Scientist: The target is a TIGR03667 family PPOX class F420-dependent oxidoreductase from a Chloroflexota bacterium, possibly only one domain of it. Enzymes of this type use the cofactor F420 in redox chemistry. The binder is a 63-residue miniprotein built from four helices.
Target sequence: MSSGSSPYSYPIVATLNRKLLDTTTARGKHVAARLKREIVIWLATTNPDGRPLVVPVWFLFEGDTFLIYSVPGQKVRNLERSNLVSLHLNSTPDGGDVVRVEGTAQVMKRQPPAYKVPGYVKKYASQIKGNGWTPESFSADYRIPIRIRATKFHGGD
Starting binder sequence: GELSVETILDLLRQFFPDDEQFEKAKALLESGNLDEEAISKLSDDERNALWEFLDAYDAAVAQ

Predicted starting complex, target first:
Amino acid sequence: MSSGSSPYSYPIVATLNRKLLDTTTARGKHVAARLKREIVIWLATTNPDGRPLVVPVWFLFEGDTFLIYSVPGQKVRNLERSNLVSLHLNSTPDGGDVVRVEGTAQVMKRQPPAYKVPGYVKKYASQIKGNGWTPESFSADYRIPIRIRATKFHGGD
Amino acid sequence: GELSVETILDLLRQFFPDDEQFEKAKALLESGNLDEEAISKLSDDERNALWEFLDAYDAAVAQ
């Protein structure tokens, strides 16, 4: 094997194909399933004075990333200064089944609005209708697209 | 599917058309270190372009 070729002999390919969440394990499958089905994740950003801001958000989980649509506000302003974030699902009532993610966030300039993202609309159809929105009116209000790329998944078995 | 390195670099150039910025982005990806320190050194415009490229890459390989 001293001189053989490999699909990952090109560093750029290896970087682009890296998967962070290992879904071949029972734990990884469980985490991925929860991220697919759960409605809310808590987003932590840092205010200018260093105080943590923690708010609930809707999200679409795909390929180690989180797509979030936000109203204007402090969480968005915080990202202009620092892109370091944490995400945390709800635990069980006694603090178990912890899923916590570290990541870097970017406010996207050219991401389509939520109603044009079929996976997002499908996931949140009931919540959008239940709040008296159409997909379009939700998207007009929640107009700021944020993509968070995970850098670390935390959580025990 | 999988994309050739040539196709990947052509895609990267679409998001980083300036030669200096293209070479910076290429070097970052080749380093294998998209860690928080490396990302923190990017401007907002550079980070947006990188994120858009990564989204485009993910969409292309999913086809």
């Amino acid at each position: 094997m001293s001189s053989g070729s490999s699909p990952y002999s090109y560093p750029i390919v290896a970087t682009l194909n890296r998967k962070l969440l290992d879904t071949t394990t029972a734990r990884g499958k469980h985490v991925a399933a929860r991220l697919k089905r759960e409605i809310v994740i808590w987003l932590a950003t840092t205010n200018p004075d260093g105080r943590p801001l923690v708010v609930p958000v809707w999200f679409l989980f795909e390929g180690d990333t989180f797509l979030i649509y936000s109203v204007p506000g402090q969480k968005v302003r915080n990202l202009e200064r620092s892109n370091l974030v944490s995400l945390h699902l709800n635990s069980t009532p006694d603090g178990g089944d912890v899923v916590r993610v570290e990541g870097t966030a970017q406010v996207m300039k050219r991401q389509p609005p939520a109603y044009k993202v079929p996976g997002y609309v499908k996931k949140y159809a009931s919540q959008i209708k239940g709040n008296g929105w159409t997909p379009e009116s939700f998207s007009a209000d929640y107009r700021i697209p944020i993509r968070i790329r995970a850098t670390k998944f935390h959580g025990g078995d | 599917g999988e994309l050739s390195v040539e196709t990947i670099l052509d895609l990267l150039r679409q998001f980083f058309p300036d030669d200096e910025q293209f070479e910076k982005a290429k070097a970052l990806l080749e380093s294998g270190n998209l860690d928080e320190e490396a990302i923190s050194k990017l401007s907002d415009d550079e980070r947006n372009a990188l994120w858009e490229f990564l989204d485009a890459y993910d969409a292309a390989v999913a086809q």
What does the site look like?

Colleague: It has two halves. One is mostly greasy: the target's Pro7, Tyr10, Pro11, Ile12, Val13 and Leu16, with Thr15 and Asn17 among them. The other is polar and largely basic: Gln106, Lys109, Arg110, Arg147 and Arg149, with Met108 in their midst and one acid, Glu102, nearby. The structures and the outcomes of all mutations are computed, not measured: each effect is inferred from how confident a structure prediction model is in the interface.

Scientist: Start with Leu9Trp + Asp55Glu, on helices 1 and 4. How does that candidate compare with the parent sequence?

Colleague: It is expected to be a far weaker binder, so the parent sequence stays. In the parent, Leu9 only grazes the target's Ile12, while Asp55 forms salt bridges with Arg147 and Arg149. The candidate has no trustworthy pose, so its new contacts can't be read. Glutamate keeps the charge but is longer, and tryptophan is much bulkier; either change of size may matter.

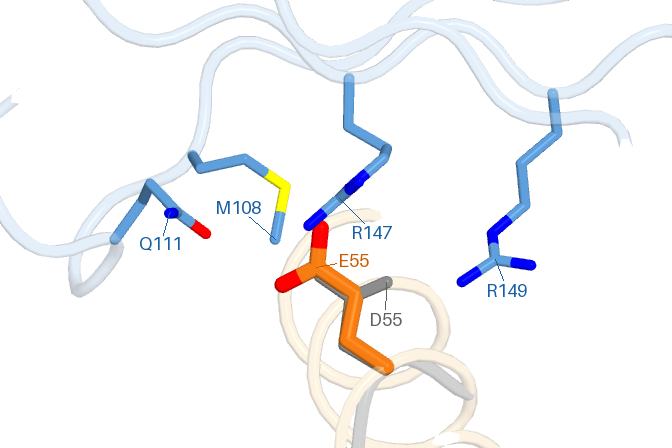
Asp55Glu laid onto the earlier design's pose, with the old side chain gray, the new one orange and the target's Met108, Gln111, Arg147 and Arg149 blue. Here and below, any dashes link polar atoms that lie close in one sampled model; the discussion ignores those that don't recur across predictions.

Scientist: Next is Val5Leu + Leu54Met, again one mutation on helix 1 and one on helix 4.

Colleague: This candidate is expected to be a stronger binder and becomes the parent sequence. Leu5 rests on the target's Tyr10, as Val5 did. Met54 keeps Leu54's contact with Arg149 and adds one with Leu16, perhaps because its side chain is longer. Elsewhere, binder Glu36 gains contact with Thr151 and Ile8 loses Leu16. The two mutations came together, so neither earns the credit alone.

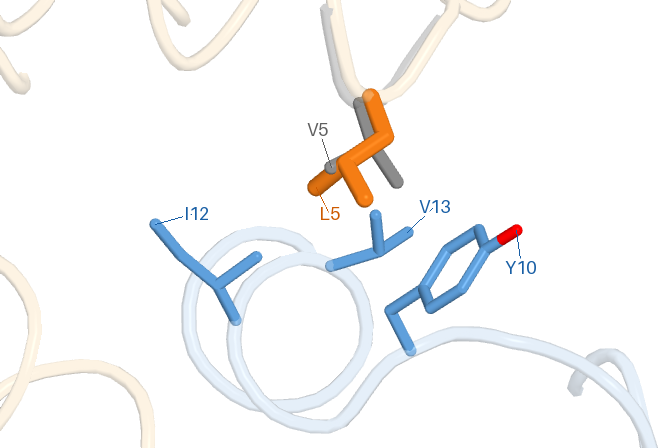
Val5Leu beside the target's Tyr10, Ile12 and Val13.

Scientist: Now Leu5Val + Trp51Phe + Tyr57His. The first returns position 5 to its starting residue; the others sit on helix 4.

Colleague: Expect a far weaker binder; the parent sequence is unchanged. There, Trp51 lies across the target's Gln106, Met108, Arg147 and Arg149, with a backbone hydrogen bond to Arg149, and Tyr57 touches Leu16 and hydrogen-bonds to Asn17. The model can't place the candidate with confidence. The known contacts don't explain so large a drop, and nothing shows which mutation is responsible.

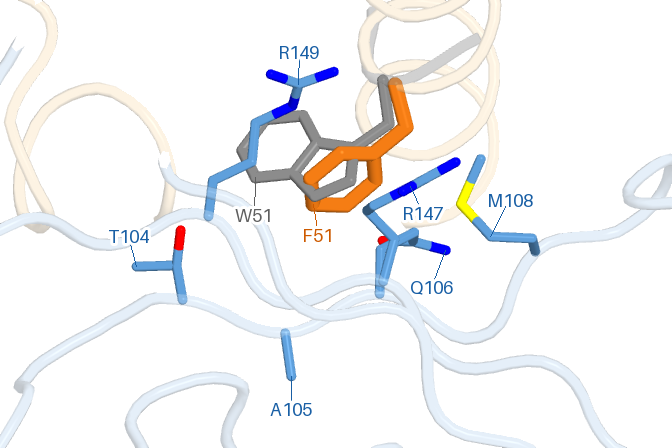
Trp51Phe laid onto the earlier design's pose, near the target's Thr104, Ala105, Gln106, Met108, Arg147 and Arg149.

Scientist: What about Glu2Leu + Trp51Phe, pairing a change in the first loop with one on helix 4?

Colleague: A stronger binder is expected, and both mutations carry forward. Phe51 still covers Gln106, Met108, Arg147 and Arg149, though the backbone hydrogen bond to Arg149 is gone. Glu2 had no steady contact; Leu2 grazes the target's Asn17. Binder Ser40 also gains a hydrogen bond to Asn83. Phenylalanine probably suits this surface because it remains a broad aromatic. So Trp51Phe is not harmful in every setting, whatever happened in the previous candidate.

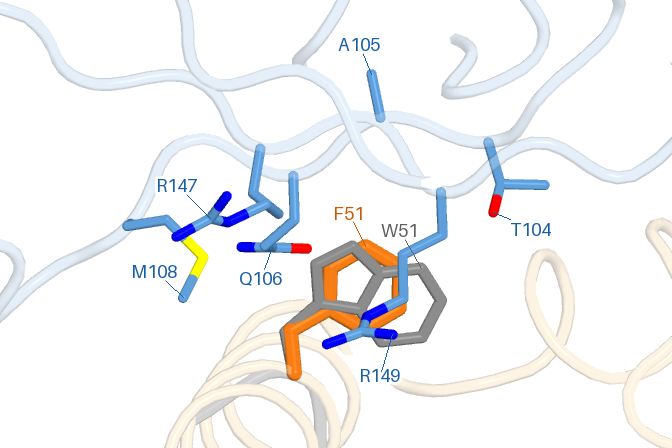
Trp51Phe with the target's Thr104, Ala105, Gln106, Met108, Arg147 and Arg149.

Scientist: Then Leu5Val + Glu6Ser + Tyr57His, with two mutations on helix 1 and one on helix 4.

Colleague: The candidate is expected to be a stronger binder, and it is the new parent sequence. Val5 keeps Tyr10. Position 6 has no steady target contact before or after. His57 still touches Leu16 but gives up the hydrogen bond to Asn17. Meanwhile Leu2 now rests on Pro7 and Asn17, and Ile8 reaches Val13. That extra greasy contact may outweigh the lost hydrogen bond. Val5 and His57 are evidently tolerated here, although they featured in a candidate that fared badly; the surrounding sequence seems to matter.

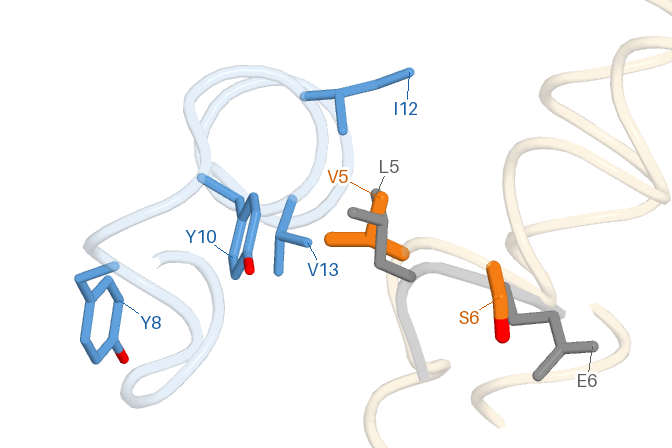
Leu5Val and Glu6Ser near the target's Tyr8, Tyr10, Ile12 and Val13.

Scientist: Leu2Phe + Glu52Arg comes next, in the first loop and on helix 4.

Colleague: That one is expected to be a far weaker binder, and the parent sequence holds. Its Glu52 touches Met108 and Arg110, and its side chain forms a salt bridge with Arg110 and a hydrogen bond to that residue's backbone. No reliable pose emerges for the candidate. Arginine reverses the charge opposite a target arginine, a likely source of repulsion, though Leu2Phe can't be cleared.

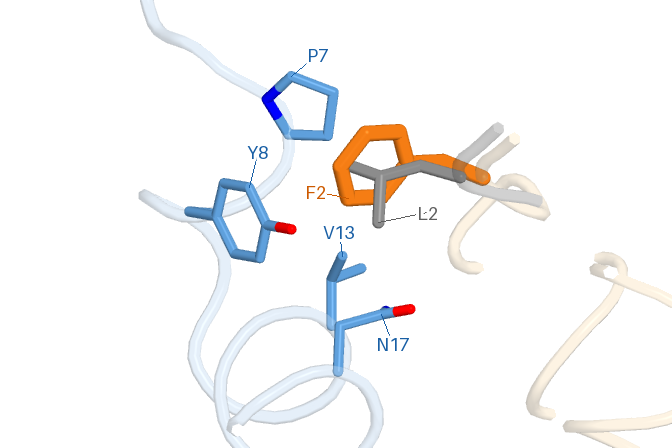
Leu2Phe beside the target's Pro7, Tyr8, Val13 and Asn17.

Scientist: How does Ser40Asp + Val61His do, on helices 3 and 4?

Colleague: Again a far weaker binder is expected, leaving the parent sequence in place. Ser40 hydrogen-bonds to the target's Asn83, and Val61 merely grazes Asn17. The model finds no dependable pose with Asp40 and His61. Such modest contacts don't explain so large a drop.

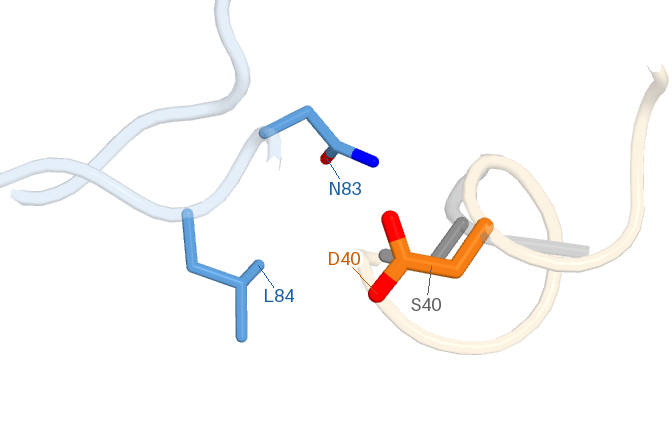
Ser40Asp laid onto the earlier design's pose, near the target's Asn83 and Leu84.

Scientist: And Leu2Glu + Leu3His, both in the first loop?

Colleague: It is expected to be a far weaker binder; neither mutation is kept. Leu2's contacts with Pro7 and Asn17 shrink to a light touch of Glu2 on Tyr10, and Leu3's slight contact with Val13 disappears. Charged or polar side chains probably suit this greasy edge poorly. Yet the starting design had Glu2 as well, so the contacts don't fully account for the size of the fall.

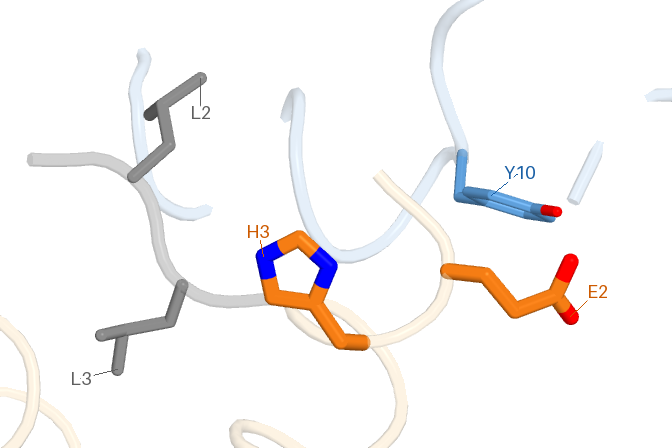
Leu2Glu and Leu3His near the target's Tyr10, with the old binder laid onto the new pose.

Scientist: Next, Glu52Thr + Phe53Tyr, neighbours on helix 4.

Colleague: The prediction is a far weaker binder, so the parent sequence remains. Glu52 pairs with Arg110, and Phe53 lies against Leu16. The candidate yields no pose worth reading. Threonine has no charge to offer Arg110, which is a plausible reason, but tyrosine's added hydroxyl near Leu16 could also contribute.

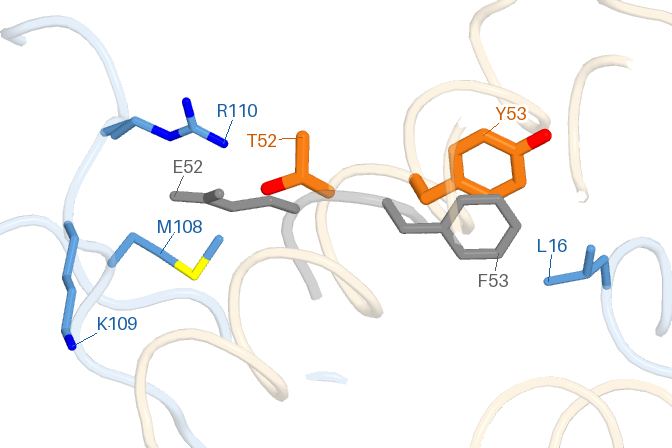
Glu52Thr and Phe53Tyr laid onto the earlier design's pose, near the target's Leu16, Met108, Lys109 and Arg110.

Scientist: Glu52Asn + Val61Ile puts another neutral residue at position 52, with a larger greasy one further along helix 4.

Colleague: This too is expected to be a far weaker binder and is set aside. Asn52 leaves Arg110 and touches the target's Gln74, while Ile61 meets Trp133; both lie outside the original site. Leu2 loses Pro7, Met54 loses Leu16, and Asp58 loses its salt bridge with Arg149. Without a negative charge at position 52, the basic patch may hold the binder less firmly, though Val61Ile could share the blame.

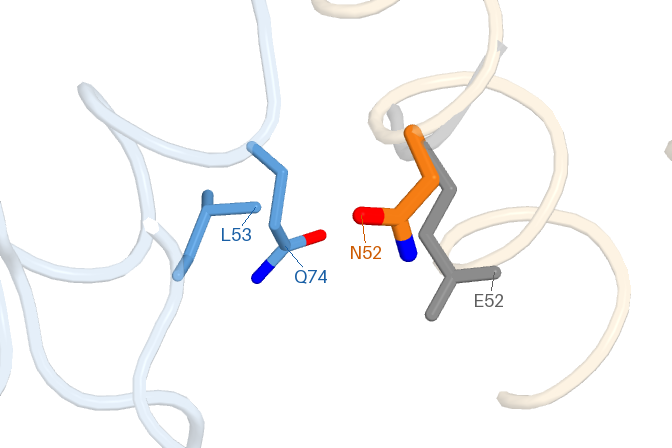
Glu52Asn near the target's Leu53 and Gln74, with the old binder laid onto the new pose.

Scientist: Consider Ile8Val + Glu36Ser, on helices 1 and 3.

Colleague: Little changes: it is expected to be about as strong a binder as the parent sequence, which is kept. Val8 retains Ile12 but loses Val13 and Leu16. Ser36 keeps the hydrogen bond to Thr151 and loses the contacts with Leu84, Thr104 and Thr151's side of the surface. It also removes a negative charge that sat close to the target's Glu102. That relief may offset the lost contact.

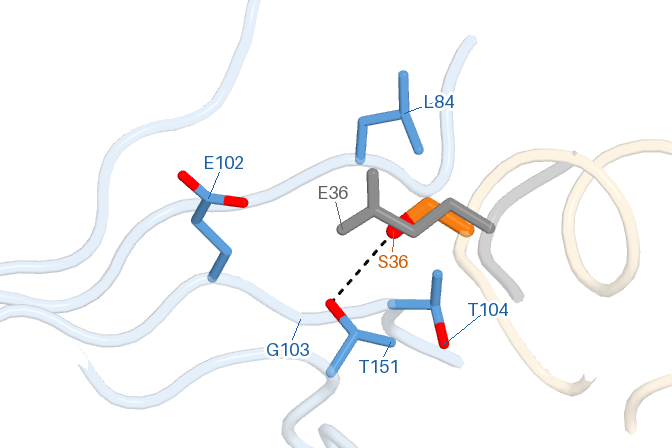
Glu36Ser with the target's Leu84, Glu102, Gly103, Thr104 and Thr151.

Scientist: Ile39His + Arg47Thr changes helix 3 and helix 4.

Colleague: A far weaker binder is expected, and the parent sequence stands. Ile39's contact with the target's Thr104 becomes slight touches on Thr104 and Asn83. Thr47 still meets Gln106 but loses Arg47's hydrogen bond to it and its contact with Asn83. Nearby, Glu36 loses Thr151 and Ser40 loses its hydrogen bond to Asn83, while Asn48 gains Met108. Threonine is probably too short to replace arginine's reach.

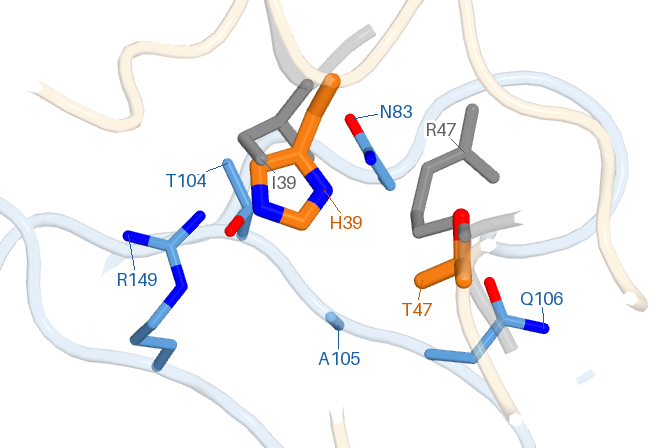
Ile39His and Arg47Thr near the target's Asn83, Thr104, Ala105, Gln106 and Arg149.

Scientist: Then there is Asp44Ser + Glu52Pro, both on helix 4.

Colleague: It is expected to be a far weaker binder and isn't carried forward. Asp44 hydrogen-bonds to Gln106 and forms a salt bridge with Lys109; Glu52 holds Arg110. The model offers no convincing pose. Both mutations remove a negative charge facing a basic residue, which probably hurts, and proline also tends to disrupt helices.

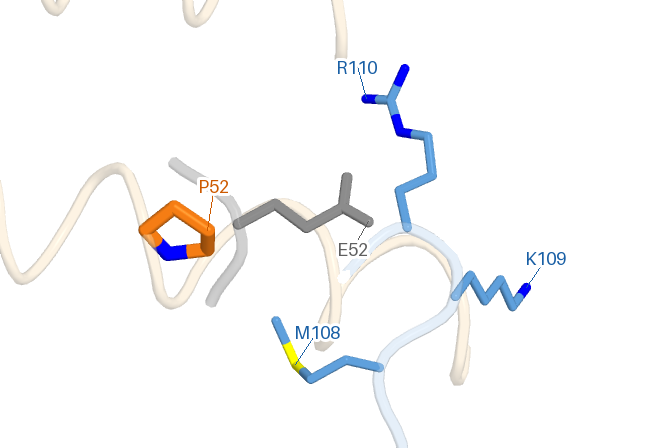
Glu52Pro laid onto the earlier design's pose, near the target's Met108, Lys109 and Arg110.

Scientist: What of Phe15Val + Leu29Pro + Asp44Phe, spread over helices 1, 2 and 4?

Colleague: Here also the candidate is expected to be a far weaker binder, with the parent sequence retained. Phe15 only grazes Arg110, but Leu29 touches Ile12 and makes a backbone hydrogen bond to Thr15, and Asp44 engages Gln106 and Lys109. No credible pose is found. Proline within helix 2 is a likely problem, though the lost charge at position 44 is another possible cause.

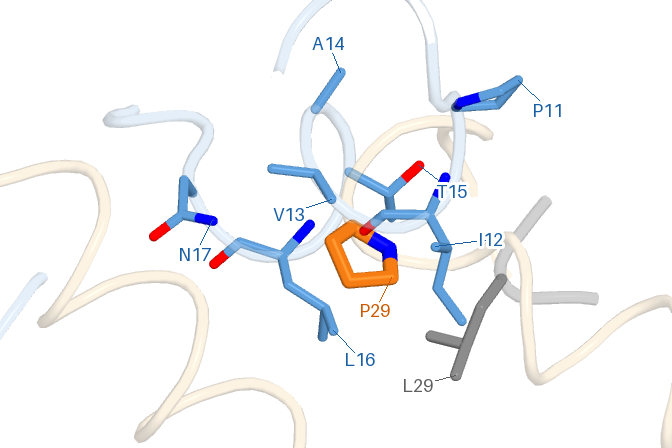
Leu29Pro laid onto the earlier design's pose, near the target's Pro11, Ile12, Val13, Ala14, Thr15, Leu16 and Asn17.

Scientist: Arg47Leu + Glu52Arg + Asp55Ser alters three positions along helix 4.

Colleague: That is expected to be a far weaker binder, and none of the three is adopted. The pose shifts. Leu47 moves to Met108, Arg52 grazes the target's Glu62, and Ser55 touches Glu62 instead of pairing with Arg147 and Arg149. Asp44 gains Met108 and hydrogen bonds to the backbones of Lys109 and Arg110, but Leu2, Ile8 and Glu36 each lose contacts. Removing two acids that face target arginines probably weakens the hold on the basic patch.

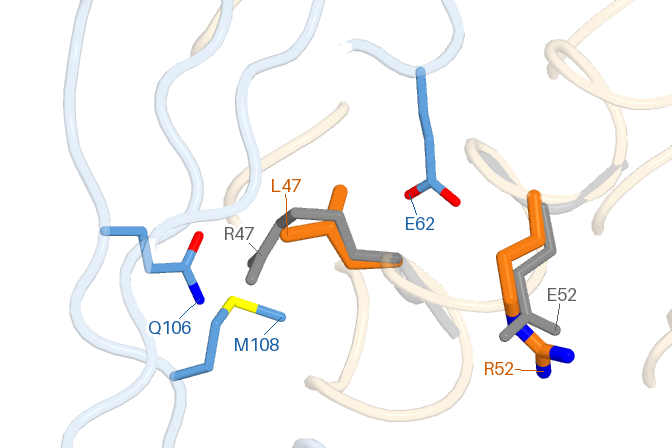
Arg47Leu and Glu52Arg near the target's Glu62, Gln106 and Met108, with the old binder laid onto the new pose.

Scientist: And Val5Ile + Asp55Pro, on helices 1 and 4?

Colleague: Expected to be a far weaker binder, it leaves the parent sequence as it was. Val5 touches Tyr10; Asp55 touches Arg147 and bridges to both Arg147 and Arg149. The candidate has no confident placement. Proline removes the charge and is poorly suited to a helix, which may be reason enough, but Val5Ile isn't tested separately.

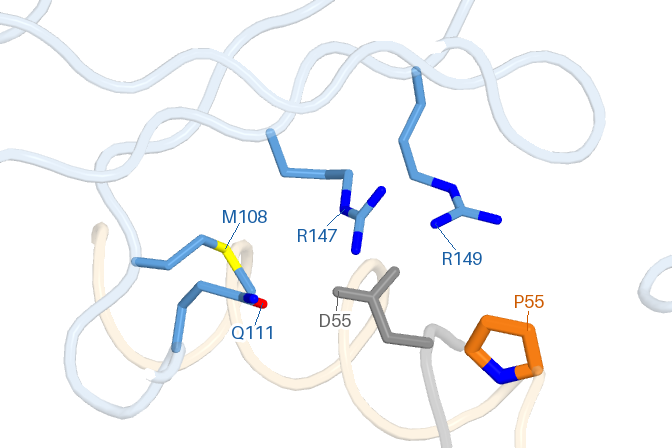
Asp55Pro laid onto the earlier design's pose, near the target's Met108, Gln111, Arg147 and Arg149.

Scientist: Which sequence is the overall best?

Colleague: The one that gained Leu5Val + Glu6Ser + Tyr57His. Against the starting design it carries Glu2Leu, Glu6Ser, Trp51Phe, Leu54Met and Tyr57His, with position 5 back at valine. It is expected to be a far stronger binder than the start.
Final binder sequence: GLLSVSTILDLLRQFFPDDEQFEKAKALLESGNLDEEAISKLSDDERNALFEFMDAHDAAVAQ

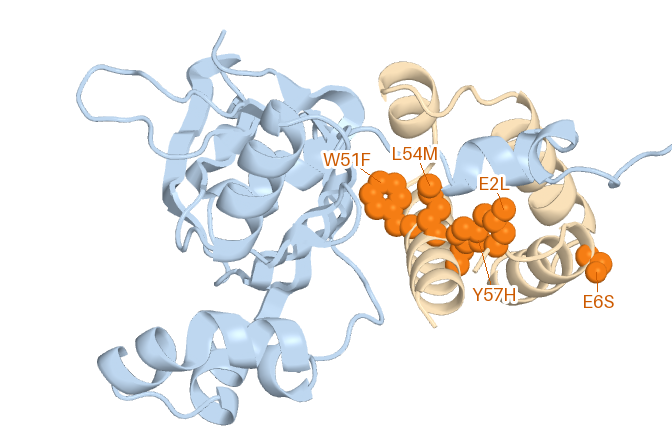
The whole final complex, target pale blue and binder pale orange, with the side chains that differ from the start as orange spheres.

Scientist: So what does this target want from a binder?

Colleague: The predictions favor acids on helix 4 facing the basic patch: Glu52 for Arg110, Asp55 for Arg147 and Arg149, with Asp44 and Asp45 near Lys109 and Asp58 near Arg149. Every replacement tried at 44, 52 or 55 fares far worse, always alongside other mutations, so the pattern is suggestive rather than proven. Arg47, which reaches Asn83 and Gln106, shows the same pattern.

Between those acids, position 51 wants a broad aromatic; phenylalanine serves in the best design. Greasy side chains suit the other half: Leu2 by Pro7, Val5 by Tyr10, Ile8 by Ile12, Val13 and Leu16, and Phe53 and Met54 by Leu16. Position 8 has some latitude, since valine there, together with Ser36, is predicted to cost little.

What to avoid is proline within the helices, positive or neutral residues facing the target's arginines, and, more tentatively, polar residues at the greasy edge. Judge mutations in context, too: Val5, Phe51 and His57 fail together in one parent sequence, yet all three sit in the best design.